The target is a nucleotidyltransferase domain-containing protein from Candidatus Woesearchaeota archaeon.

Target sequence: MDSKLEKLHEWLKTNCNNYISMITVGSTATGDTLIENRSDNDVCLIFQTEFKKDIPKIRKFLREINFEDFYSFTIMKKEVFIGPYNITHDFSHKFRSKVLFGENFISEVELPNREVTLKIFSDGLDKVKERMKNRLFYGELWSDQTVQKEFWKLFKHVFMYLAIKHYYDTGIYPKTRAEVAKLLNSPALDRTLITLININHKSHEEIFRIARELIDYLD

Starting minibinder sequence: MKKVSKKELLNMTEEEIEELVDEEMKEQEEILEKKGIDTKSPSIIRYMRNAAEYKLNKYLVYDD

Here is the predicted structure of the unmutated complex.
Amino acid sequence: MDSKLEKLHEWLKTNCNNYISMITVGSTATGDTLIENRSDNDVCLIFQTEFKKDIPKIRKFLREINFEDFYSFTIMKKEVFIGPYNITHDFSHKFRSKVLFGENFISEVELPNREVTLKIFSDGLDKVKERMKNRLFYGELWSDQTVQKEFWKLFKHVFMYLAIKHYYDTGIYPKTRAEVAKLLNSPALDRTLITLININHKSHEEIFRIARELIDYLD
Amino acid sequence: MKKVSKKELLNMTEEEIEELVDEEMKEQEEILEKKGIDTKSPSIIRYMRNAAEYKLNKYLVYDD
Repeated sequence: MDSKLEKLHEWLKTNCNNYISMITVGSTATGDTLIENRSDNDVCLIFQTEFKKDIPKIRKFLREINFEDFYSFTIMKKEVFIGPYNITHDFSHKFRSKVLFGENFISEVELPNREVTLKIFSDGLDKVKERMKNRLFYGELWSDQTVQKEFWKLFKHVFMYLAIKHYYDTGIYPKTRAEVAKLLNSPALDRTLITLININHKSHEEIFRIARELIDYLD
Repeated sequence: MKKVSKKELLNMTEEEIEELVDEEMKEQEEILEKKGIDTKSPSIIRYMRNAAEYKLNKYLVYDD
């Protein structure tokens, strides 16, 4: 809904002195396949400096236009957006973002150095694997919808970690799930990752099989 | 941020905010040191400060 985005942008320009840019991040920015109820329409509202005194009136305006019915949002200073501050967010800001309105400083985004990223990354990947194993154990009686919801968050993190690893191996960041899937040289896993686009149509049994295959691949 | 309300945070001076950022940075420093990362390098100090600021901003904007 471009009209709500434009309305918010014009209001912020008028009412918030330090507002400089509106940037979309993630699947909306890359044109990746949006998955109903699993993909967010993420919008970053960027301020040059302090914004805390503006927060009450921004929240009031967002309610007046029902903005949160359609979009997720984040507010941050330009310095924080440029980063680094969080490995997966930093990579998304750099490679999976697009300016909707205002200043473009995406080329200025800084990534954490390789050593820091790899140390934080290995812990994160181990935790995602452990969470998948736990879900496989106690999710046996869950509905298909619950399994879809609980595993999508984990699968999304696996895609992000694979993309980051590939970037450090080659200098190329695969921006979409299909691109990540193509980089895996495993015929069974290629087919599995590509079919995740339709996770809302997958049964409990299919998702559990996919999770076990991903765990085996990541070992 | 469990110790500071959103209303208090909105009324803090920049110096008081900087003290909160410094406290959050110490938590980040402990985490990174346990992983063997040199927390004295300028790039890591900037990482920790930005992470602390992001946490404060998120609390101020979203955690009711």

All structures here are modeled, so every effect on binding is a prediction rather than a measurement.

## Tyr47Ile + Glu53Arg

Binder Tyr47 rests against target Pro84, Tyr85, Asn86 and Pro112, while Glu53 forms a salt bridge with target Lys77. The variant scores far below its parent, the starting design. It cannot be placed reliably on the target, perhaps because a broad aromatic surface is lost and a positive charge would face Lys77.

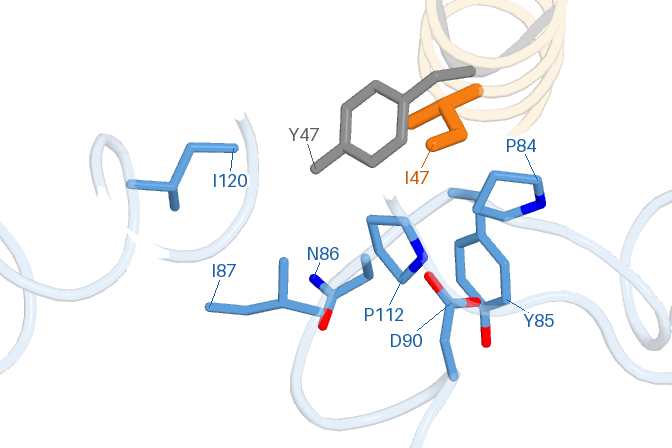
Tyr47Ile overlaid on the parent's pose near target Pro84, Tyr85 and Asn86, with the old side chain gray, the new one orange and target residues blue. These views use one predicted model apiece and draw its polar contacts as dashes; some don't hold up in repeat predictions, and the text doesn't count them.

## Asn57Ser + Val61Ser

In binder helix 3, Asn57 touches target Phe51, and Val61 touches target Ile55, Phe73 and Ile75. The pair is computed to be favorable, and this variant becomes the parent. Ser57 meets target Met76, and Ser61 hydrogen-bonds to the backbone of target Ile75. A small hydroxyl side chain may suit that strand, although neither replacement is tested alone.

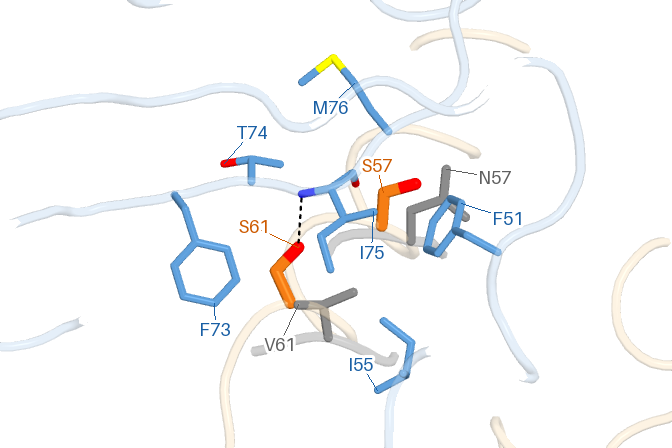
Asn57Ser + Val61Ser with target Phe51, Ile75 and Met76.

## Lys35His + Asn50Asp

Binder Lys35 lies against target Ile120 and pairs with Asp123; binder Asn50 hydrogen-bonds to the target Pro84 backbone and touches Tyr85. The replacements are predicted to diminish binding sharply. No reliable complex emerges, possibly because histidine is mostly uncharged and aspartate cannot donate a hydrogen bond to a backbone carbonyl.

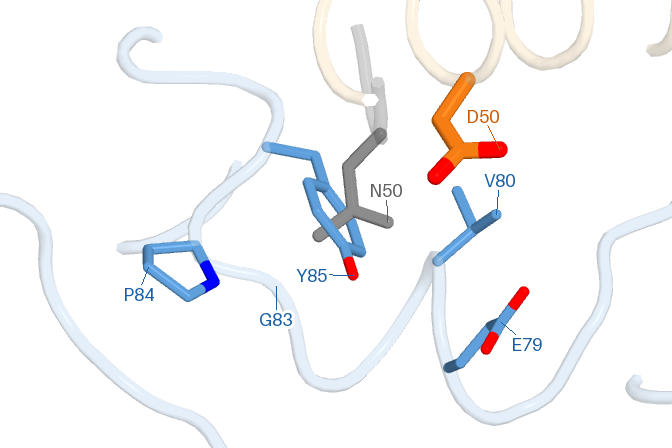
Asn50Asp beside target Gly83, Pro84 and Tyr85.

## Leu9Ile + Leu32Glu

The backbone of binder Leu9 hydrogen-bonds to target Lys52, and Leu32 covers target Ile120. This variant is expected to be a weaker binder. Ile9 keeps the bond, but Glu32 only grazes Ile120, and binder Lys35 loses contact with it. A carboxylate probably suits this nonpolar spot poorly.

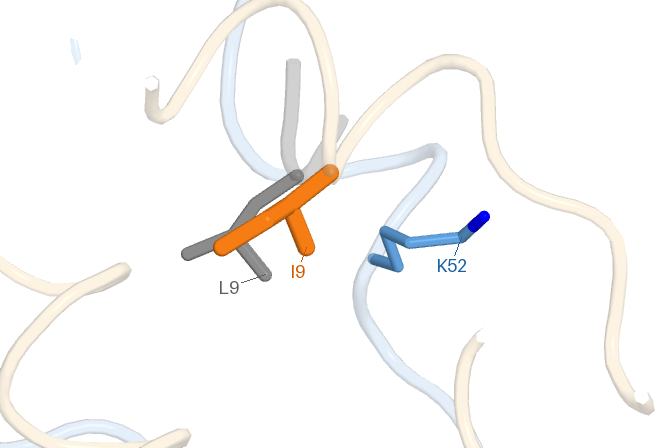
Leu9Ile next to target Lys52.

## Leu32Ala + Glu53Leu

In the parent, Leu32 contacts target Ile120 and Glu53 pairs with target Lys77. The combination is computed to be unfavorable. Ala32 makes no lasting contact, and Leu53 trades the salt bridge for packing against target Val80, which apparently does not offset the losses.

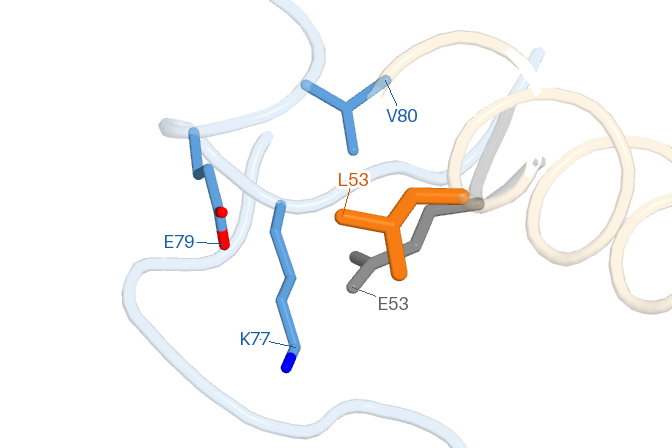
Glu53Leu with target Lys77, Glu79 and Val80.

## Leu32Arg + Tyr54Leu

Binder Leu32 sits on target Ile120, and Tyr54 nestles among target Met76, Val80, Tyr85 and His89. The variant scores far below the parent. Its placement is uncertain, but both a charge near Ile120 and the loss of the ring could disrupt nonpolar packing.

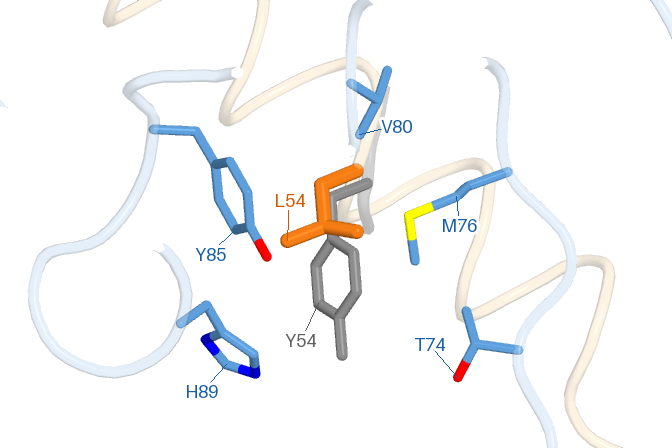
Tyr54Leu among target Met76, Val80, Tyr85 and His89.

## Ile44Phe + Asp63Leu

Binder Ile44 touches target Val116, and Asp63 forms salt bridges with target Arg59 and Arg63. A much weaker binder is expected. Phe44 reaches target Glu115, Val116 and Lys119, while Leu63 makes only a backbone hydrogen bond to Arg59. Binder Leu32 and Lys35 also leave target Ile120, so the cost may combine lost charge pairing with displacement by the larger ring.

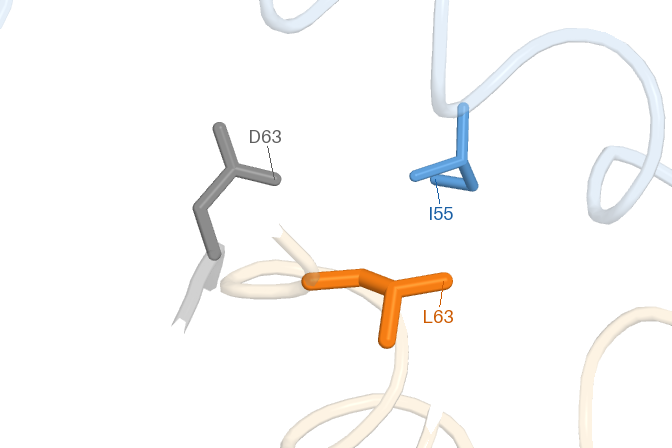
Asp63Leu near target Ile55, with the parent overlaid on the variant's pose.

## Ala51Val + Tyr54Met

Binder Ala51 and Tyr54 both touch target Tyr85, and Tyr54 also meets target Met76, Val80 and His89. The change is computed to be strongly unfavorable. No dependable binding mode is found; valine may crowd Tyr85, and flexible methionine may substitute poorly for a flat ring.

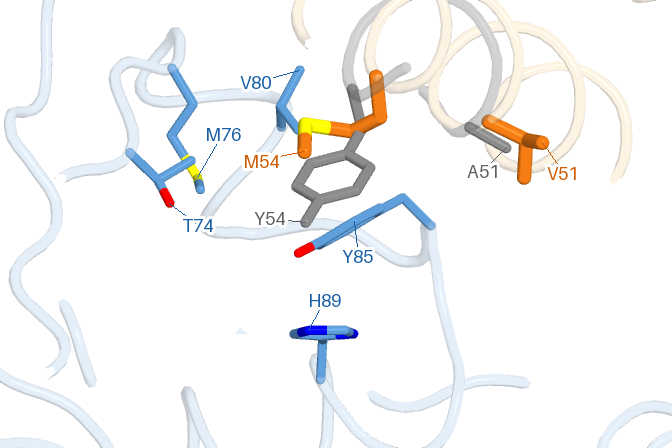
Ala51Val + Tyr54Met with target Met76, Val80, Tyr85 and His89.

## Asn50Thr + Tyr54Ser

Binder Asn50 bonds to the target Pro84 backbone and, like Tyr54, leans on target Tyr85. Replacing both is predicted to diminish binding greatly. The model settles on no clear complex, plausibly because these shorter side chains cannot reach the same partners.

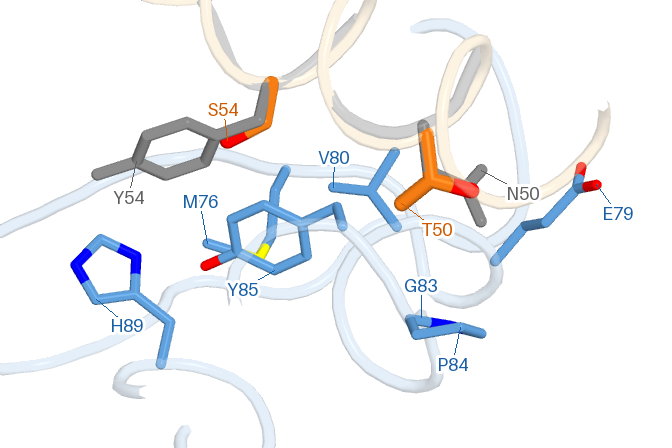
Asn50Thr + Tyr54Ser overlaid on the parent's pose near target Val80, Pro84 and Tyr85.

## Leu10Trp + Asp63Tyr

Binder Leu10 touches target Ile55 and bonds through its backbone to target Lys52, while Asp63 pairs with target Arg59 and Arg63. The variant scores below the parent. Trp10 keeps the bond but shifts onto target Pro56, and Tyr63 merely brushes Arg59. The missing salt bridges are a likely cost.

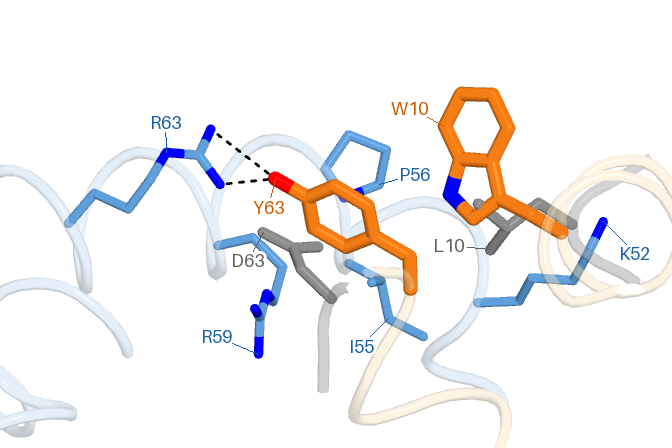
Leu10Trp + Asp63Tyr with target Lys52, Pro56, Arg59 and Arg63.

## Ser61Gly + Asp63Ile

Binder Ser61 bonds to the target Ile75 backbone, and Asp63 engages target Arg59 and Arg63. These replacements are computed to be unfavorable. Gly61 scarcely reaches the target, Ile63 touches Arg59 without pairing charges, and binder Tyr62 loses its bond to the target Phe73 backbone. The binder's C-terminal end probably loosens without these polar links.

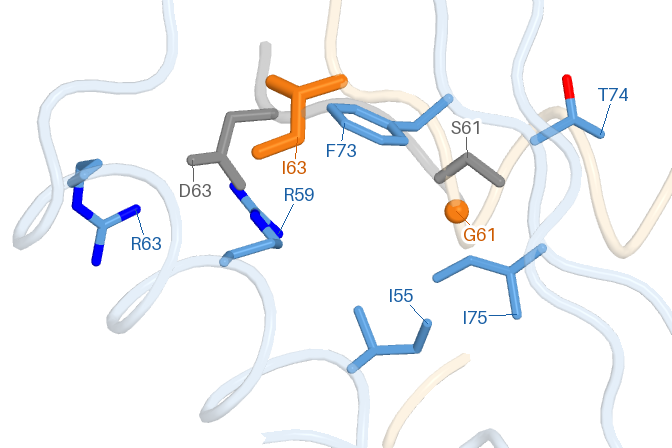
Ser61Gly + Asp63Ile with target Arg59, Arg63, Phe73 and Ile75.

## Asn50Gln + Leu60Tyr

Binder Asn50 hydrogen-bonds to the target Pro84 backbone, whereas Leu60 only skims target Phe51 and Ile55. The variant is expected to be a far weaker binder. It has no trustworthy placement: glutamine may carry its amide too far for the bond, or tyrosine may be too bulky.

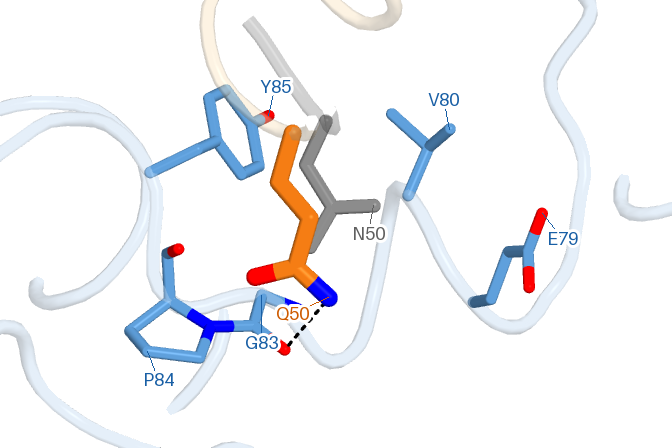
Asn50Gln beside target Gly83, Pro84 and Tyr85.

## Met12Ile + Tyr54Phe

The backbone of binder Met12 bonds to target Lys52, and Tyr54 contacts target Met76, Val80, Tyr85 and His89. The pair is predicted to diminish binding. Phe54 retains those contacts, but binder residues 9, 10 and 12 lose their backbone bonds to Lys52. That loss may explain the decline, though a role for the tyrosine hydroxyl cannot be excluded.

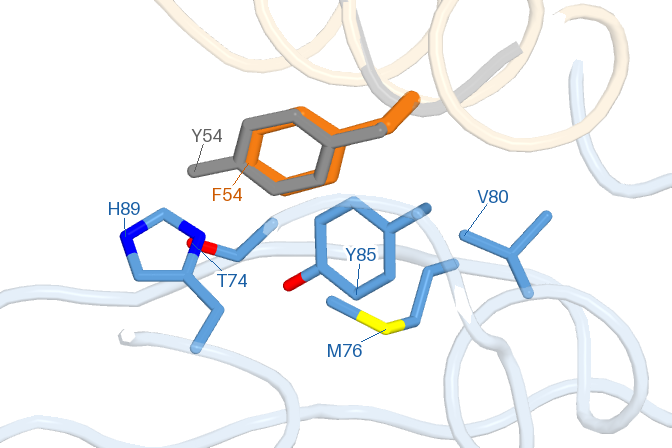
Tyr54Phe among target Met76, Val80, Tyr85 and His89.

## Ile44Gly + Tyr47Val

Binder Ile44 meets target Val116; Tyr47 spans target Pro84, Tyr85, Asn86 and Ile120 and bonds to the Tyr85 backbone. The result scores far below the parent. Gly44 makes no stable contact, Val47 reaches only Pro84, and binder helix 2 loses links to target Lys119, Ile120 and Asp123. The larger side chains may help seat that neighboring helix.

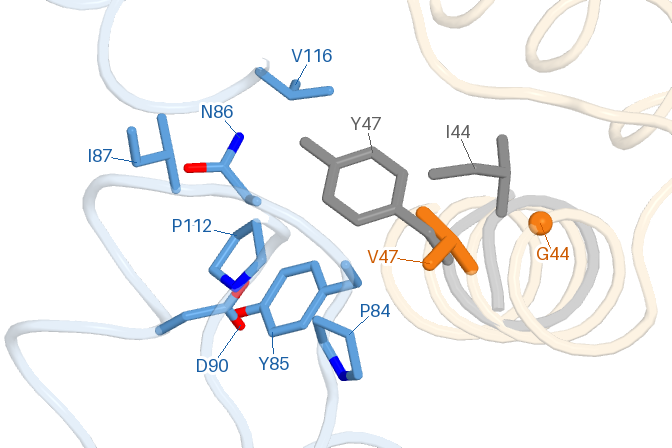
Ile44Gly + Tyr47Val with target Pro84, Tyr85, Asn86 and Val116.

## Tyr47Val + Glu53Asp

Binder Tyr47 covers the target loop from Pro84 to Asn86, and Glu53 pairs with target Lys77. Shortening both is computed to be highly unfavorable. Val47 touches only Pro84 and Tyr85, without a hydrogen bond, and Asp53 grazes target Val80 with no salt bridge. Reach appears to matter even when charge is preserved.

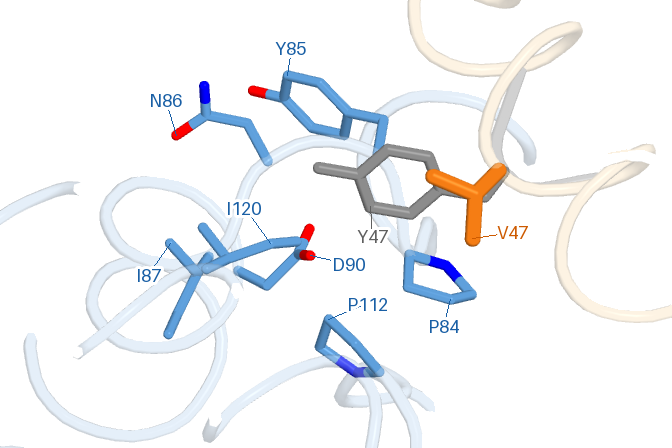
Tyr47Val beside target Pro84, Tyr85 and Asn86.

## Arg46Phe + Glu53Ile

Binder Arg46 bonds to the target Gly83 backbone and pairs with target Glu110, while Glu53 pairs with target Lys77. A much weaker binder is expected from this change. The complex cannot be modeled with confidence, perhaps because nonpolar side chains leave both target charges without their partners.

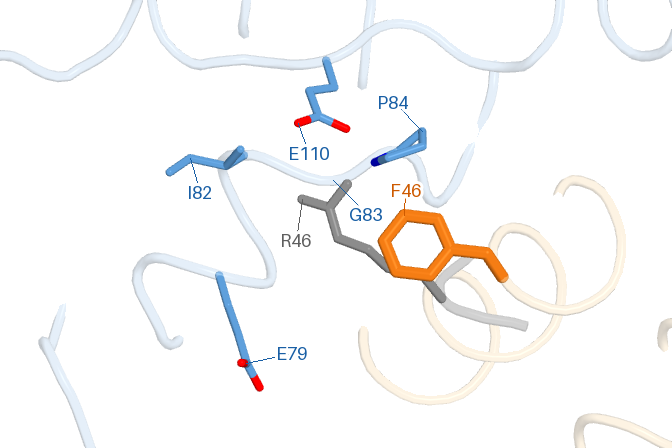
Arg46Phe near target Gly83, Pro84 and Glu110.

## Lys6Arg + Glu24Asp

Neither Lys6 nor Glu24 of the parent touches the target consistently. The replacements are predicted to boost binding and are kept. Arg6 lies against target Ile55 and Arg59, Asp24 makes no steady contact, and binder Leu60 settles onto target Phe51 and Ile55. Added packing may outweigh the repulsion from Arg59 and the lost salt bridge between binder Asp63 and target Arg63, although the two replacements are not tested separately.

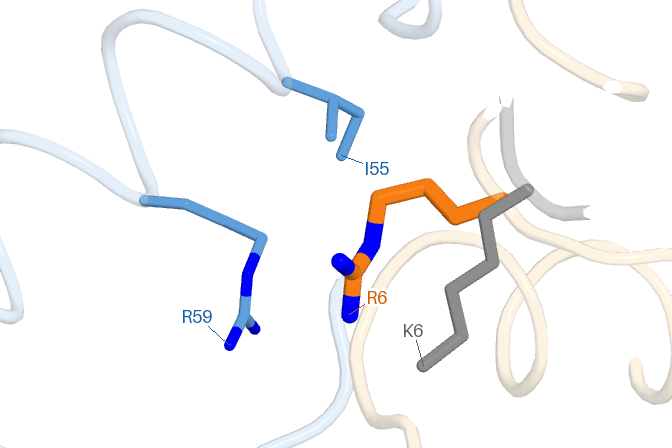
Lys6Arg with target Ile55 and Arg59.

## Final design

The best design carries Lys6Arg + Glu24Asp + Asn57Ser + Val61Ser. It scores far above the starting design, and its interface is modeled with confidence.

Final sequence: MKKVSRKELLNMTEEEIEELVDEDMKEQEEILEKKGIDTKSPSIIRYMRNAAEYKLSKYLSYDD

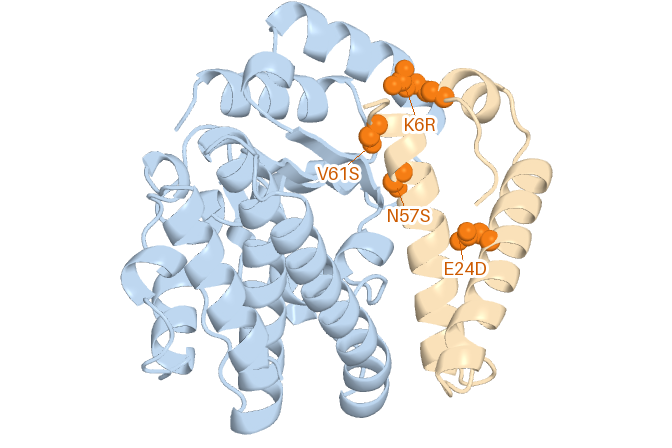
The final complex, with the target pale blue, the binder pale orange and side chains that differ from the start as orange spheres.

## What the predictions favor

Because every replacement is tested in a pair, preferences at single positions are inferences. The predictions favor an interface centered on binder helix 3, with aromatic rings at positions 47 and 54 against the target surface around Tyr85, and Asn50 bonded to the target Pro84 backbone. Long charged side chains flank this core: binder Arg46 for target Glu110, and binder Glu53 for target Lys77.

On one side, binder Leu32, Ile37 and Ile44 supply aliphatic cover for target Val116 and Ile120, while binder Lys35 pairs with target Asp123. On the other, the favored binder has serines at 57 and 61 along the target strand bearing Ile75 and Met76, arginine at 6, aspartate at 63, and backbone bonds from Leu9 and Met12 to target Lys52.

The predictions argue against removing the binder's rings at 47 or 54, altering Asn50, making position 32 small or charged, greatly resizing Ile44, or giving up the charges at 46, 53 and 63.